# Swapping residues in a minibinder for a Tir chaperone family protein

The starting design was a 75-residue minibinder that laid its fourth strand alongside a strand of its target, a Tir chaperone family protein from the Vibrio harveyi group. All structures and binding effects described here came from computation rather than experiment.

Target sequence: MGNLTNCFQLLLKKVGLNANAKDLNKEIISLEIGNFTYHFKEFPKGHLIIYSLLDNESKVSSDTQLNALNENHFSEQLVQPIFSYDQKNEKFILWNRQSIPLITEQTILDQLEAMVSSTEAIQAKLNKNETDEQLSVPPRALHTISG

Starting design: MEKLLKEIEYPAPPNPKGGEPRRASLRLYEDEDGNKYIVLTLYFDSPDGRPYKIKIFFDEDEFEAAYNLFRSYLQ

Backbone model:
């Protein structure tokens, strides 16, 4: 029974899911919430990474990449996800990490929720680059009357 | 890119206890290189209302090993 399955079991208990993760004996366990999948892995040893792969079907402009990098600014979120690029697989990755001995039911949930929130925000920024030039109706916010 | 070759669905139990999977599926995929893999998906309704799915990936050797292990107990 590895550290990964123990950590994942803490999460399942916290969110009220009844599944026996202890029998999985896998190096990666994946959890889909909504439209995104979050992968749980021990890396490096003694640390839990949660990561998600972001969808970028076309090349992303430099301005959009800078806008997404803004999510790496200092924040009050303690398990703040890091936006990065995996050059070998040509994929944008969002990931965070914490030390396994410090993990509790609450801190692994906090780690996951940070990933959920940031993945949704950054994916929206990447999608906006692909769709901004194809918006059918300009937003009226540019001509604010009452704000 | 991944090609779905086969799918088996397992329906929800008639009276599932809270937190147990509502249904499950096994899906066989083939990647662009011709490598086959199987995805076991467990579907949940959780107390917070968000739909959760646990996904476990098996290559063919892992799945074959599991089958061979258990077949002697199923006879």
């Amino acid at each position: 029974m590895g550290n990964l399955t123990n950590c994942f079991q803490l999460l399942l208990k916290k969110v009220g899911l009844n599944a026996n993760a202890k029998d999985l004996n896998k190096e990666i366990i994946s959890l889909e919430i909504g439209n995104f999948t979050y992968h749980f892995k021990e890396f490096p040893k003694g640390h839990l990474i949660i990561y998600s792969l972001l969808d970028n079907e076309s090349k992303v402009s430099s301005d959009t990449q800078l806008n997404a990098l803004n999510e790496n600014h200092f924040s009050e979120q303690l398990v703040q996800p890091i936006f990065s690029y995996d050059q070998k697989n040509e994929k944008f990755i969002l990931w965070n990490r914490q030390s396994i001995p410090l993990i509790t039911e609450q801190t692994i949930l906090d780690q996951l929720e940070a990933m959920v929130s940031s993945t949704e925000a950054i994916q929206a920024k990447l999608n906006k680059n692909e769709t901004d030039e194809q918006l059918s109706v300009p937003p009226r916010a540019l001509h604010t009357i009452s704000g | 890119m991944e090609k779905l070759l086969k799918e088996i669905e397992y329906p929800a139990p008639p009276n599932p206890k809270g937190g147990e999977p509502r249904r499950a599926s096994l899906r066989l995929y083939e990647d662009e290189d011709g490598n086959k893999y199987i995805v076991l998906t467990l579907y949940f309704d959780s107390p917070d209302g968000r739909p959760y799915k646990i996904k476990i990936f098996f290559d063919e050797d892992e799945f074959e090993a599991a089958y061979n292990l258990f077949r002697s107990y199923l006879q």

The backbones of binder Lys53 and Lys55 paired with target Glu32 and Ser30, and both lysines formed salt bridges with Glu32. Binder Tyr52 lay against target Leu17 and Ile33, binder Ile54 against target Phe8 and Leu12, and binder Ile56 against target Leu24 and Lys26. Further salt bridges joined binder Arg50 and Glu62 to target Glu113 and Lys26, respectively.

Each variant was built on the best design so far, the incumbent, and compared with it. Swaps always refer to binder residues.

## Phe44Gly, Pro51Ile and Ile54His

Carrying Phe44Gly, Pro51Ile and Ile54His, the binder was predicted to interact far more weakly than the starting design, and it had no reliable pose. Glycine removed a ring that had rested on target Leu17 and Ala19, while histidine brought polarity toward target Phe8 and Leu12. Either could have undermined hydrophobic packing, whereas binder Pro51 had only grazed the target.

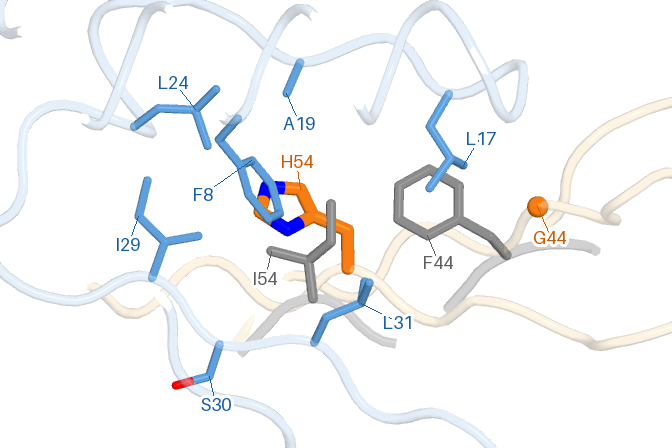
Ile54His and Phe44Gly, with old side chains in gray, new ones in orange, and target residues including Phe8, Leu17 and Ala19 in blue. Dashes in these pictures mark polar contacts in a single prediction; the discussion ignores those that don't recur across predictions.

## Asp45Glu, Tyr52Lys and Phe58Arg

The Asp45Glu, Tyr52Lys and Phe58Arg variant showed far poorer predicted binding and could not be placed with confidence. Binder Asp45 and Phe58 had made only marginal contact. Suspicion therefore fell on Tyr52Lys, which put a charge where a ring had covered target Leu17 and Ile33.

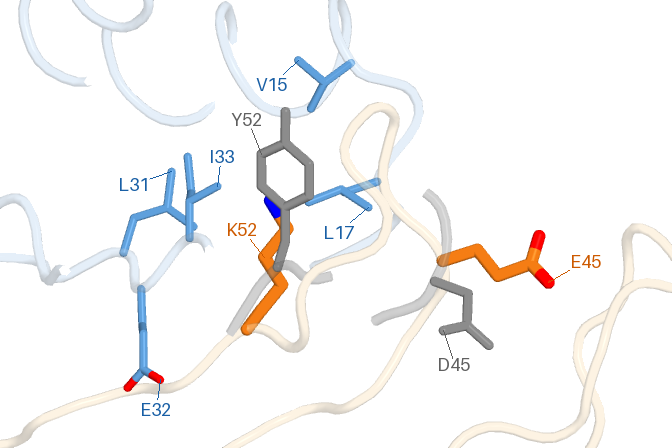
Tyr52Lys and Asp45Glu, laid onto the earlier pose near target Val15, Leu17 and Ile33.

## Pro51Thr and Lys55Ala

In silico, the affinity of the Pro51Thr and Lys55Ala variant declined sharply, and no dependable pose emerged. Alanine could not reach across the target strand as binder Lys55 had, and it also favors strands less. Replacing the rigid proline may have contributed too.

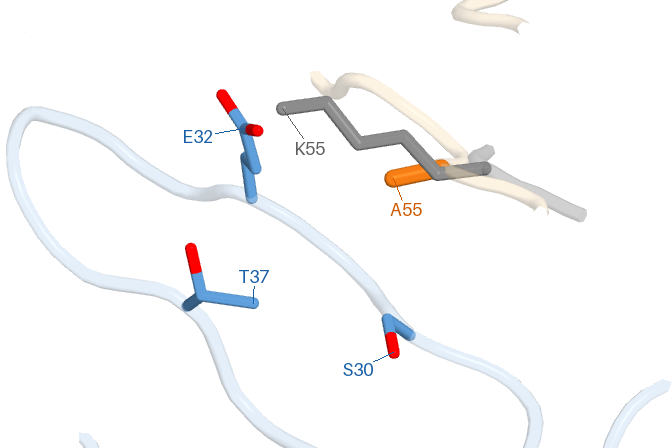
Lys55Ala beside target Ser30, Glu32 and Thr37.

## Ile54Phe, Ile56Thr and Glu62Gln

With Ile54Phe, Ile56Thr and Glu62Gln, predicted recognition of the target was far poorer than in the incumbent, leaving the pose uncertain. Phenylalanine may have crowded target Phe8 and Leu12, threonine offered less nonpolar surface to target Leu24, and glutamine lacked the charge that had paired with target Lys26. These possible costs could not be separated.

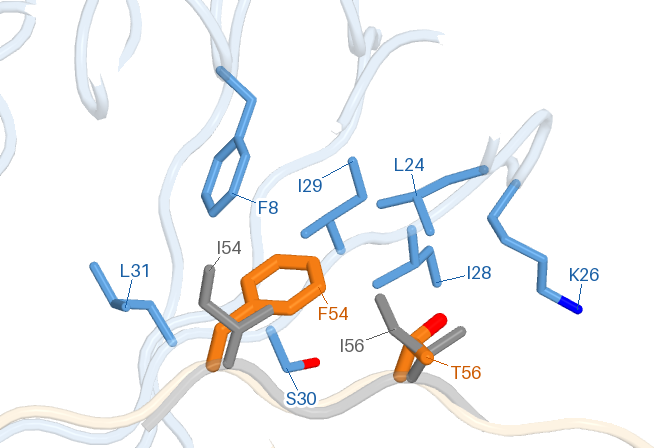
Ile54Phe and Ile56Thr, laid onto the earlier pose near target Phe8, Leu24 and Lys26.

## Lys55Met and Phe58Tyr

The consequence of Lys55Met and Phe58Tyr was strengthened predicted binding, and this variant became the incumbent. Binder Met55 kept the backbone hydrogen bond to target Ser30 and traded the salt bridge with Glu32 for packing against target Ser30 and Thr37. A long, uncharged side chain apparently suited that surface.

The new Tyr58 only brushed target Asp23 and Lys26. Elsewhere, binder Tyr73 gained a hydrogen bond and packing with target Asp23, while binder Phe44 and Ile56 lost contact with target Ala19 and Leu24, respectively. Neither swap could be credited alone.

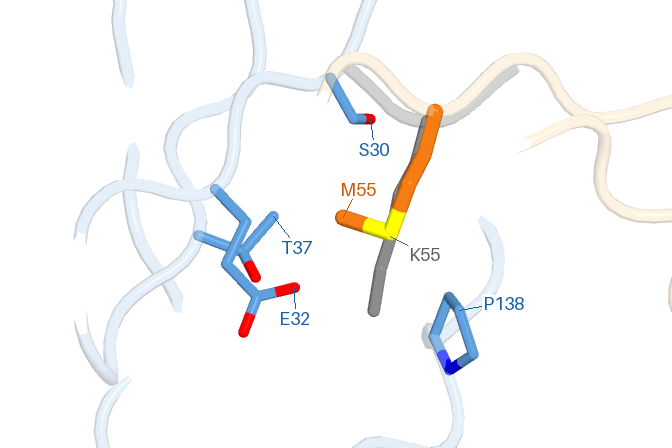
Lys55Met near target Ser30, Glu32, Thr37 and Pro138, with the old binder laid onto the new pose.

## Glu2Asp, Ile56Leu and Leu69Ile

Carrying Glu2Asp, Ile56Leu and Leu69Ile, the binder formed a stronger modelled interaction than the incumbent, and all three swaps were kept. Binder Leu56 met target Lys26 and Ile29, as isoleucine had. Binder position 69 moved its contact from target Lys22 to Asp23, and position 2 remained peripheral. Binder Ile54 also reached target Leu24, although binder Tyr73 lost its packing against Asp23. Since the swaps preserved chemical character, a better fit of shapes was the likely explanation.

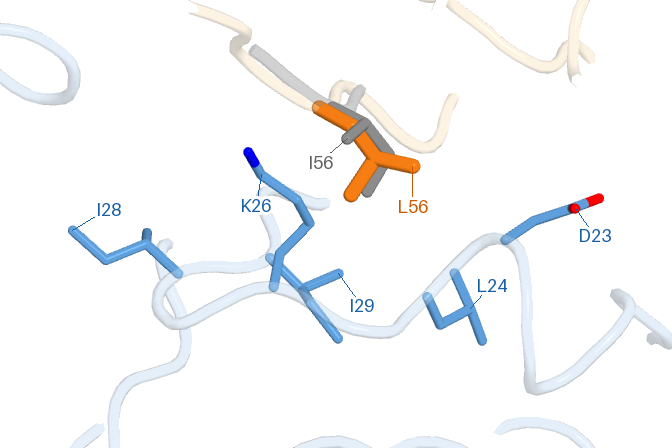
Ile56Leu among target Asp23, Leu24, Lys26, Ile28 and Ile29.

## Gly19Ser and Ile54Tyr

The Gly19Ser and Ile54Tyr variant showed much poorer computed binding, with no trustworthy pose. Binder Ile54 had nestled among target Phe8, Leu12 and Leu24, where a large ring bearing a hydroxyl might fit badly. Serine may also have strained the binder loop whose backbone bonded to target Asn18.

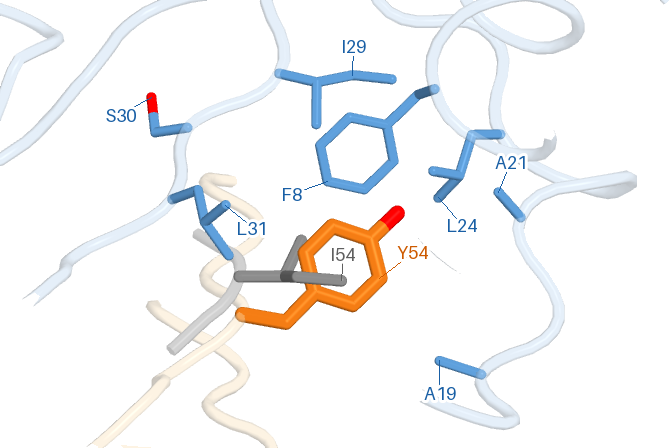
Ile54Tyr with target Phe8, Leu24, Ile29 and Leu31.

## Gly18Ser, Tyr37Arg and Lys53Arg

In silico, affinity fell far below the incumbent's with Gly18Ser, Tyr37Arg and Lys53Arg. Binder Arg53 preserved lysine's interactions with target Glu32, and the other swapped positions lost only light contacts. Yet the pose shifted, separating binder Gly19 from target Asn18 and binder Phe44 from target Leu17. Losing a flexible glycine may have reshaped the loop, and new contacts elsewhere evidently did not compensate.

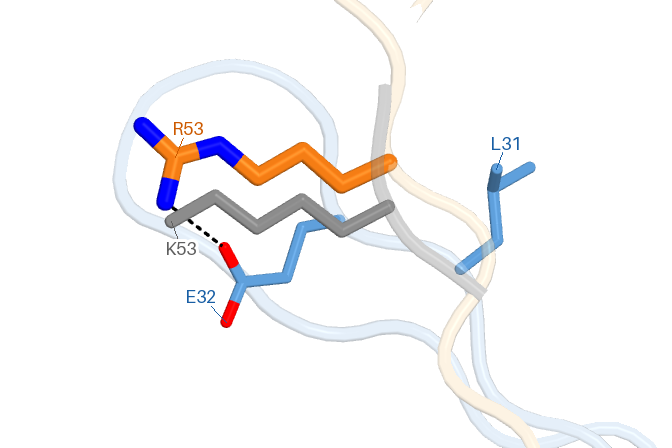
Lys53Arg beside target Leu31 and Glu32.

## Phe57Tyr and Glu62Asp

In the Phe57Tyr and Glu62Asp variant, predicted recognition was about equal to that of the incumbent, which stayed in place. Binder Tyr57 kept the backbone hydrogen bond to target Lys26 but lost the packing against target Pro139. The shorter Asp62 gave up the salt bridge to that lysine. Neither lost contact seemed essential.

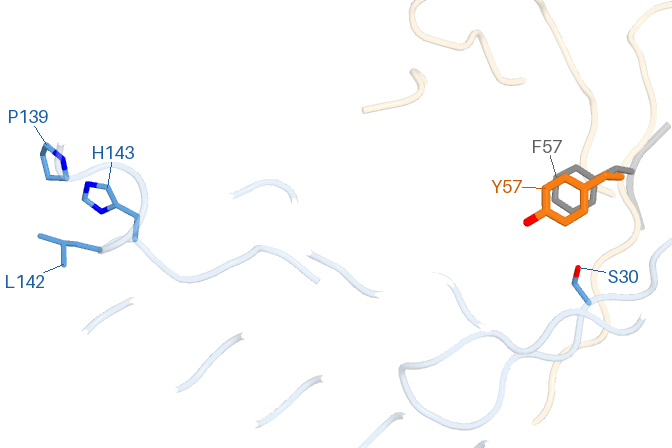
Phe57Tyr near target Ser30, Pro139, Leu142 and His143.

## Tyr37Lys, Met55Val and Phe57Tyr

Together, Tyr37Lys, Met55Val and Phe57Tyr weakened predicted binding. Binder Val55 maintained the strand pairing but lost methionine's packing against target Ser30 and Thr37. The other swaps gave up contacts with target Arg140 and Pro139, and the hydrogen bond from binder Tyr73 to target Asp23 disappeared. Because Phe57Tyr had been tolerated in the preceding variant, the short valine or the new lysine seemed the likelier cause.

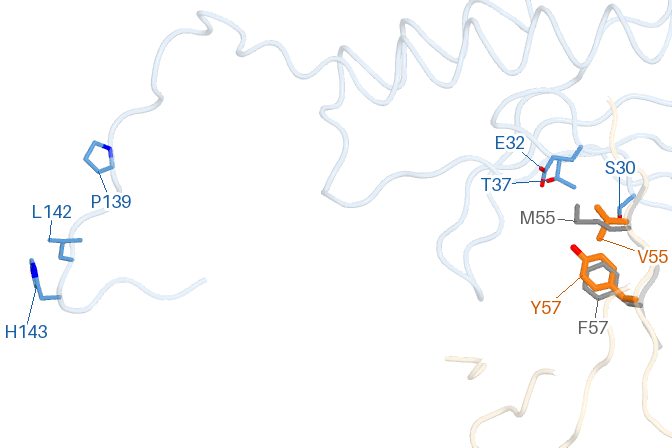
Met55Val and Phe57Tyr with target Ser30, Thr37 and Pro139.

## Arg50Lys, Met55Lys and Tyr58Phe

Carrying Arg50Lys, Met55Lys and Tyr58Phe, the binder had a far weaker predicted interaction and no convincing pose. Two swaps reversed an earlier gain, removing the methionine that lay on target Ser30 and Thr37 and the tyrosine that now met target Lys26. The other shortened binder Arg50, which in the incumbent touched target Ile33 and paired with target Glu120, so the reversal may not have been the whole cause.

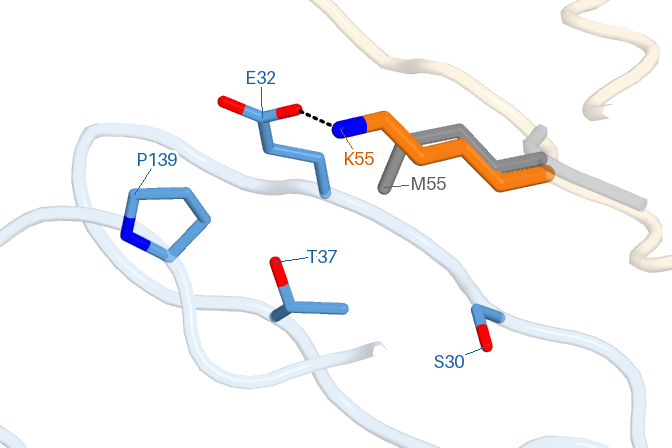
Met55Lys near target Ser30, Glu32, Thr37 and Pro139.

## Met1Phe, Pro21Tyr and Tyr73Ala

The Met1Phe, Pro21Tyr and Tyr73Ala variant showed far poorer modelled binding. None of the new residues held a steady target contact. Alanine removed the hydrogen bond to target Asp23, and binder Ile69 and Ile54 lost their packing against target Asp23 and Leu24, respectively. Binder Tyr73 may thus have anchored its helix, although replacing Pro21, which had skimmed target Asn18, could also have disturbed the binder loop.

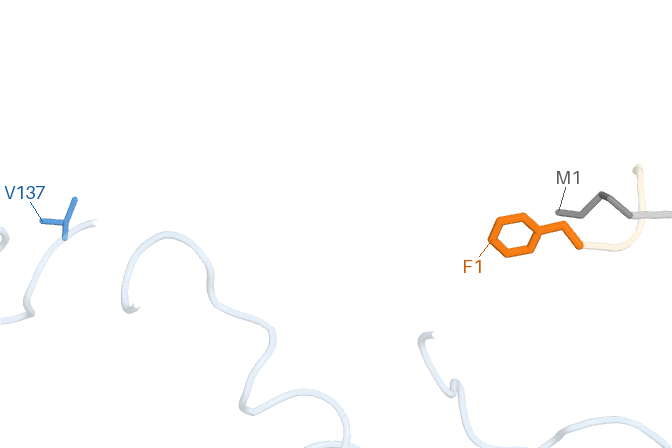
Met1Phe with target Val137.

## Tyr52Asp, Phe57Leu and Tyr73Lys

The computed affinity of the Tyr52Asp, Phe57Leu and Tyr73Lys variant declined steeply, and its placement was unresolved. Aspartate was probably a poor partner for the nonpolar target residues Leu17 and Ile33. The rings that had engaged target Pro139 and Asp23 were removed at the same time, so the blame may have been shared.

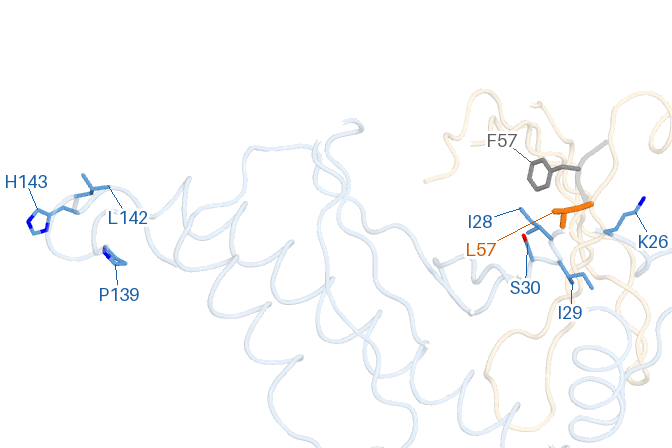
Phe57Leu near target Lys26, Ile28 and Pro139.

## Tyr52Trp, Lys53Ile and Leu56Lys

With Tyr52Trp, Lys53Ile and Leu56Lys, recognition was predicted to be much poorer, and no reliable pose was found. Isoleucine could not form a salt bridge with target Glu32, lysine brought charge toward target Ile29, and tryptophan needed more room near target Leu17 and Ile33. Any of these might have unsettled the paired strands.

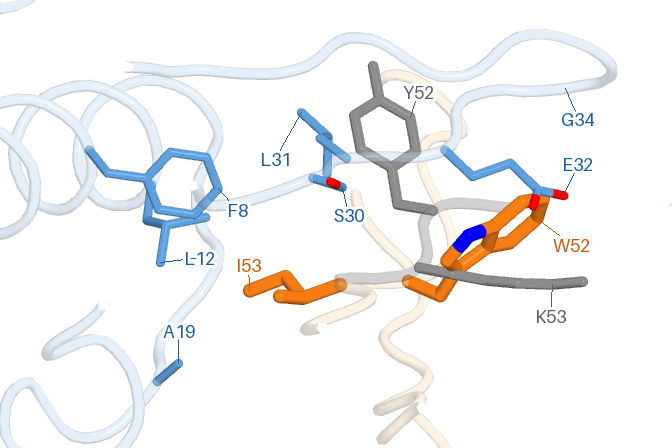
Lys53Ile and Tyr52Trp, laid onto the earlier pose near target Phe8, Leu12, Leu31 and Glu32.

## Asp45Ala, Leu56Val and Phe57Asp

The combination of Asp45Ala, Leu56Val and Phe57Asp roughly preserved predicted binding, and the incumbent was retained. Binder Val56 packed against target Leu24, Lys26 and Ile29. Binder Asp57 kept the backbone bond to Lys26 and added a salt bridge with target Arg140, while binder Ala45 made no lasting contact. The gains may have been offset as binder Ile54 parted from target Leu12 and binder Met55 from target Thr37.

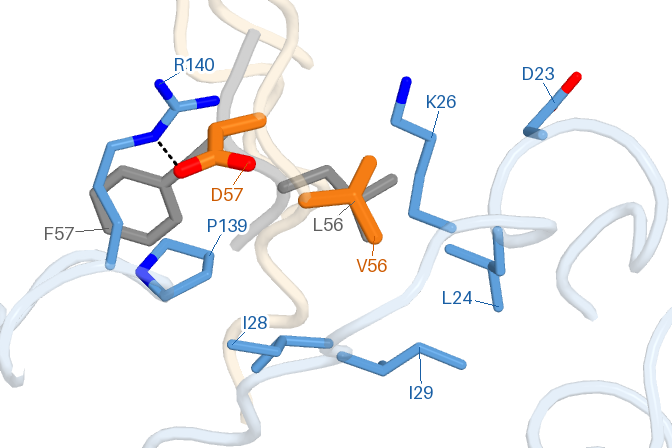
Leu56Val and Phe57Asp with target Leu24, Lys26, Ile29, Pro139 and Arg140.

## Gly18Tyr and Leu56Gln

Carrying Gly18Tyr and Leu56Gln, the binder was expected to interact far more weakly than the incumbent, and it lacked a credible pose. Tyrosine added bulk where the binder loop passed target Gly16, Leu17 and Asn18. Glutamine put a polar amide where leucine had met target Lys26 and Ile29. Both were plausible liabilities.

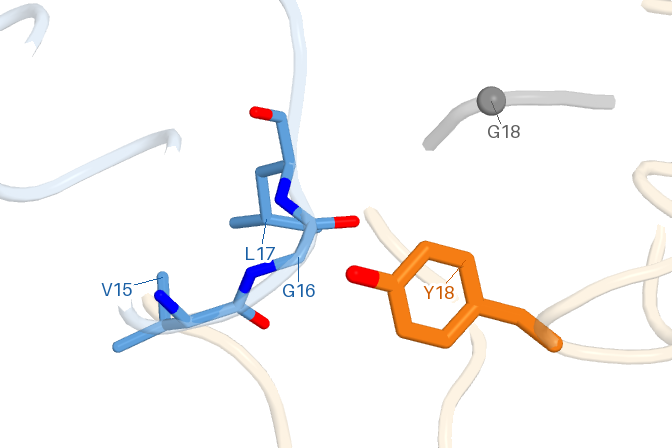
Gly18Tyr, laid onto the earlier pose beside target Val15, Gly16 and Leu17.

## Glu20Ser, Tyr52Trp and Phe57Lys

In silico, affinity dropped greatly with Glu20Ser, Tyr52Trp and Phe57Lys. In a shifted pose, binder Trp52 left target Leu17 and lay against target Leu31, Ile33, Leu109 and Leu112. Binder Gly19 and Ser20 no longer held target Asn18, binder Lys57 missed target Pro139, and binder Ile54 lost target Leu12. The larger ring may have found new partners at the expense of the surrounding interface.

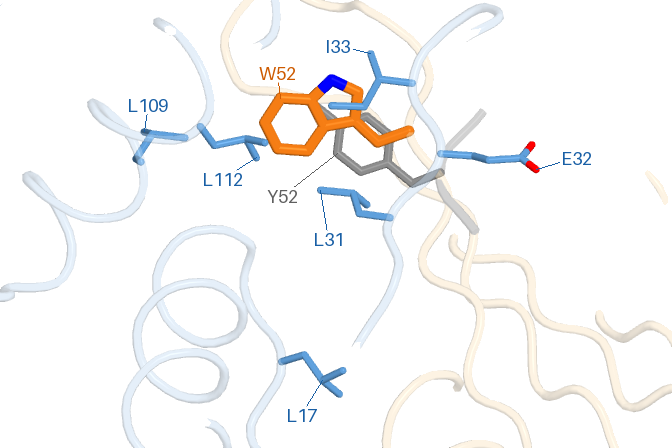
Tyr52Trp among target Leu17, Leu31, Ile33, Leu109 and Leu112.

## Met1Ser, Arg50Thr and Pro51Lys

In the Met1Ser, Arg50Thr and Pro51Lys variant, predicted recognition improved over the incumbent, and the swaps were kept. Their own contacts did not explain the gain. Binder Ser1 made no steady contact, Thr50 lost the salt bridge to target Glu120, and Lys51 lost a backbone hydrogen bond to target Gly34.

Nearby, however, binder Pro47 settled against target Gly16, and binder Tyr52 extended its packing to target Val15 and Leu31. Changing the start of the strand may have let these neighbors sit more snugly.

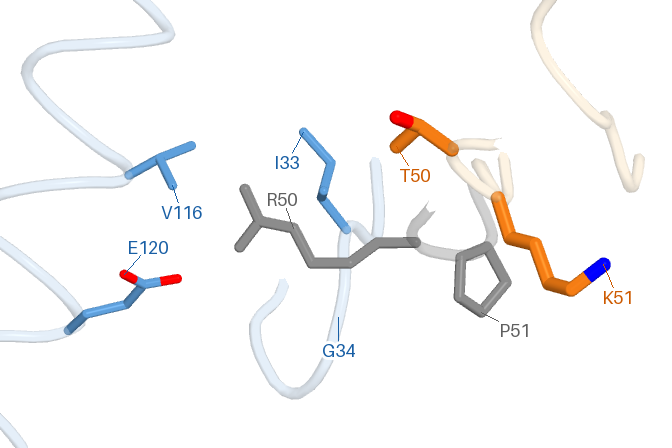
Pro51Lys and Arg50Thr near target Ile33, Gly34, Val116 and Glu120.

## The resulting design and the target's preferences

This last variant was the best overall, with far better predicted binding than the starting design. It carried Met1Ser, Glu2Asp, Arg50Thr, Pro51Lys, Lys55Met, Ile56Leu, Phe58Tyr and Leu69Ile.

Final design: SDKLLKEIEYPAPPNPKGGEPRRASLRLYEDEDGNKYIVLTLYFDSPDGTKYKIMLFYDEDEFEAAYNIFRSYLQ

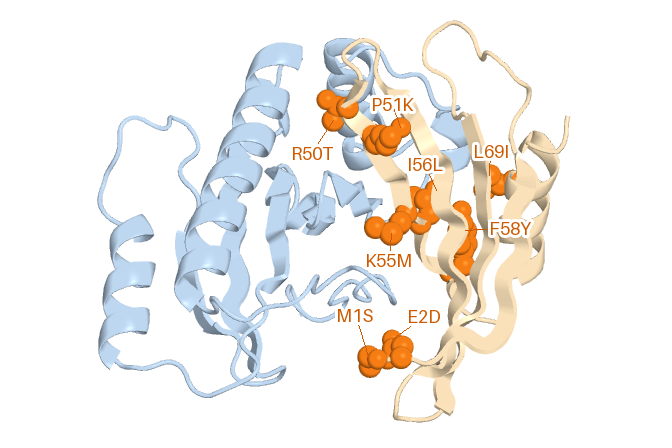
The final complex, with the target in pale blue, the binder in pale orange, and side chains that differ from the start as orange spheres.

Because swaps always came in groups, preferences at single positions remained inferences. The predictions favored a binder strand paired with target Ser30 and Glu32 and presenting a hydrophobic face. That face held Tyr52 against target Val15, Leu17, Leu31 and Ile33, Ile54 against target Phe8 and Leu12, and an aliphatic residue such as leucine or valine at 56 against target Leu24 and Ile29. Between these, they favored a positive charge at binder position 53 for target Glu32 and a long, uncharged methionine at 55 for target Ser30 and Thr37.

Around the strand, the favored binder had Tyr58 on target Lys26, Ile69 and Tyr73 on target Asp23, and glycines at 18 and 19 beside target Asn18. Binder position 57, which bonded through its backbone, tolerated quite different side chains, and the salt bridges from positions 50 and 62 appeared dispensable. The predictions argued against charge or extra bulk at 52, rings at 54, short side chains at 55, polar ones at 56, and replacement of the loop glycines or Tyr73.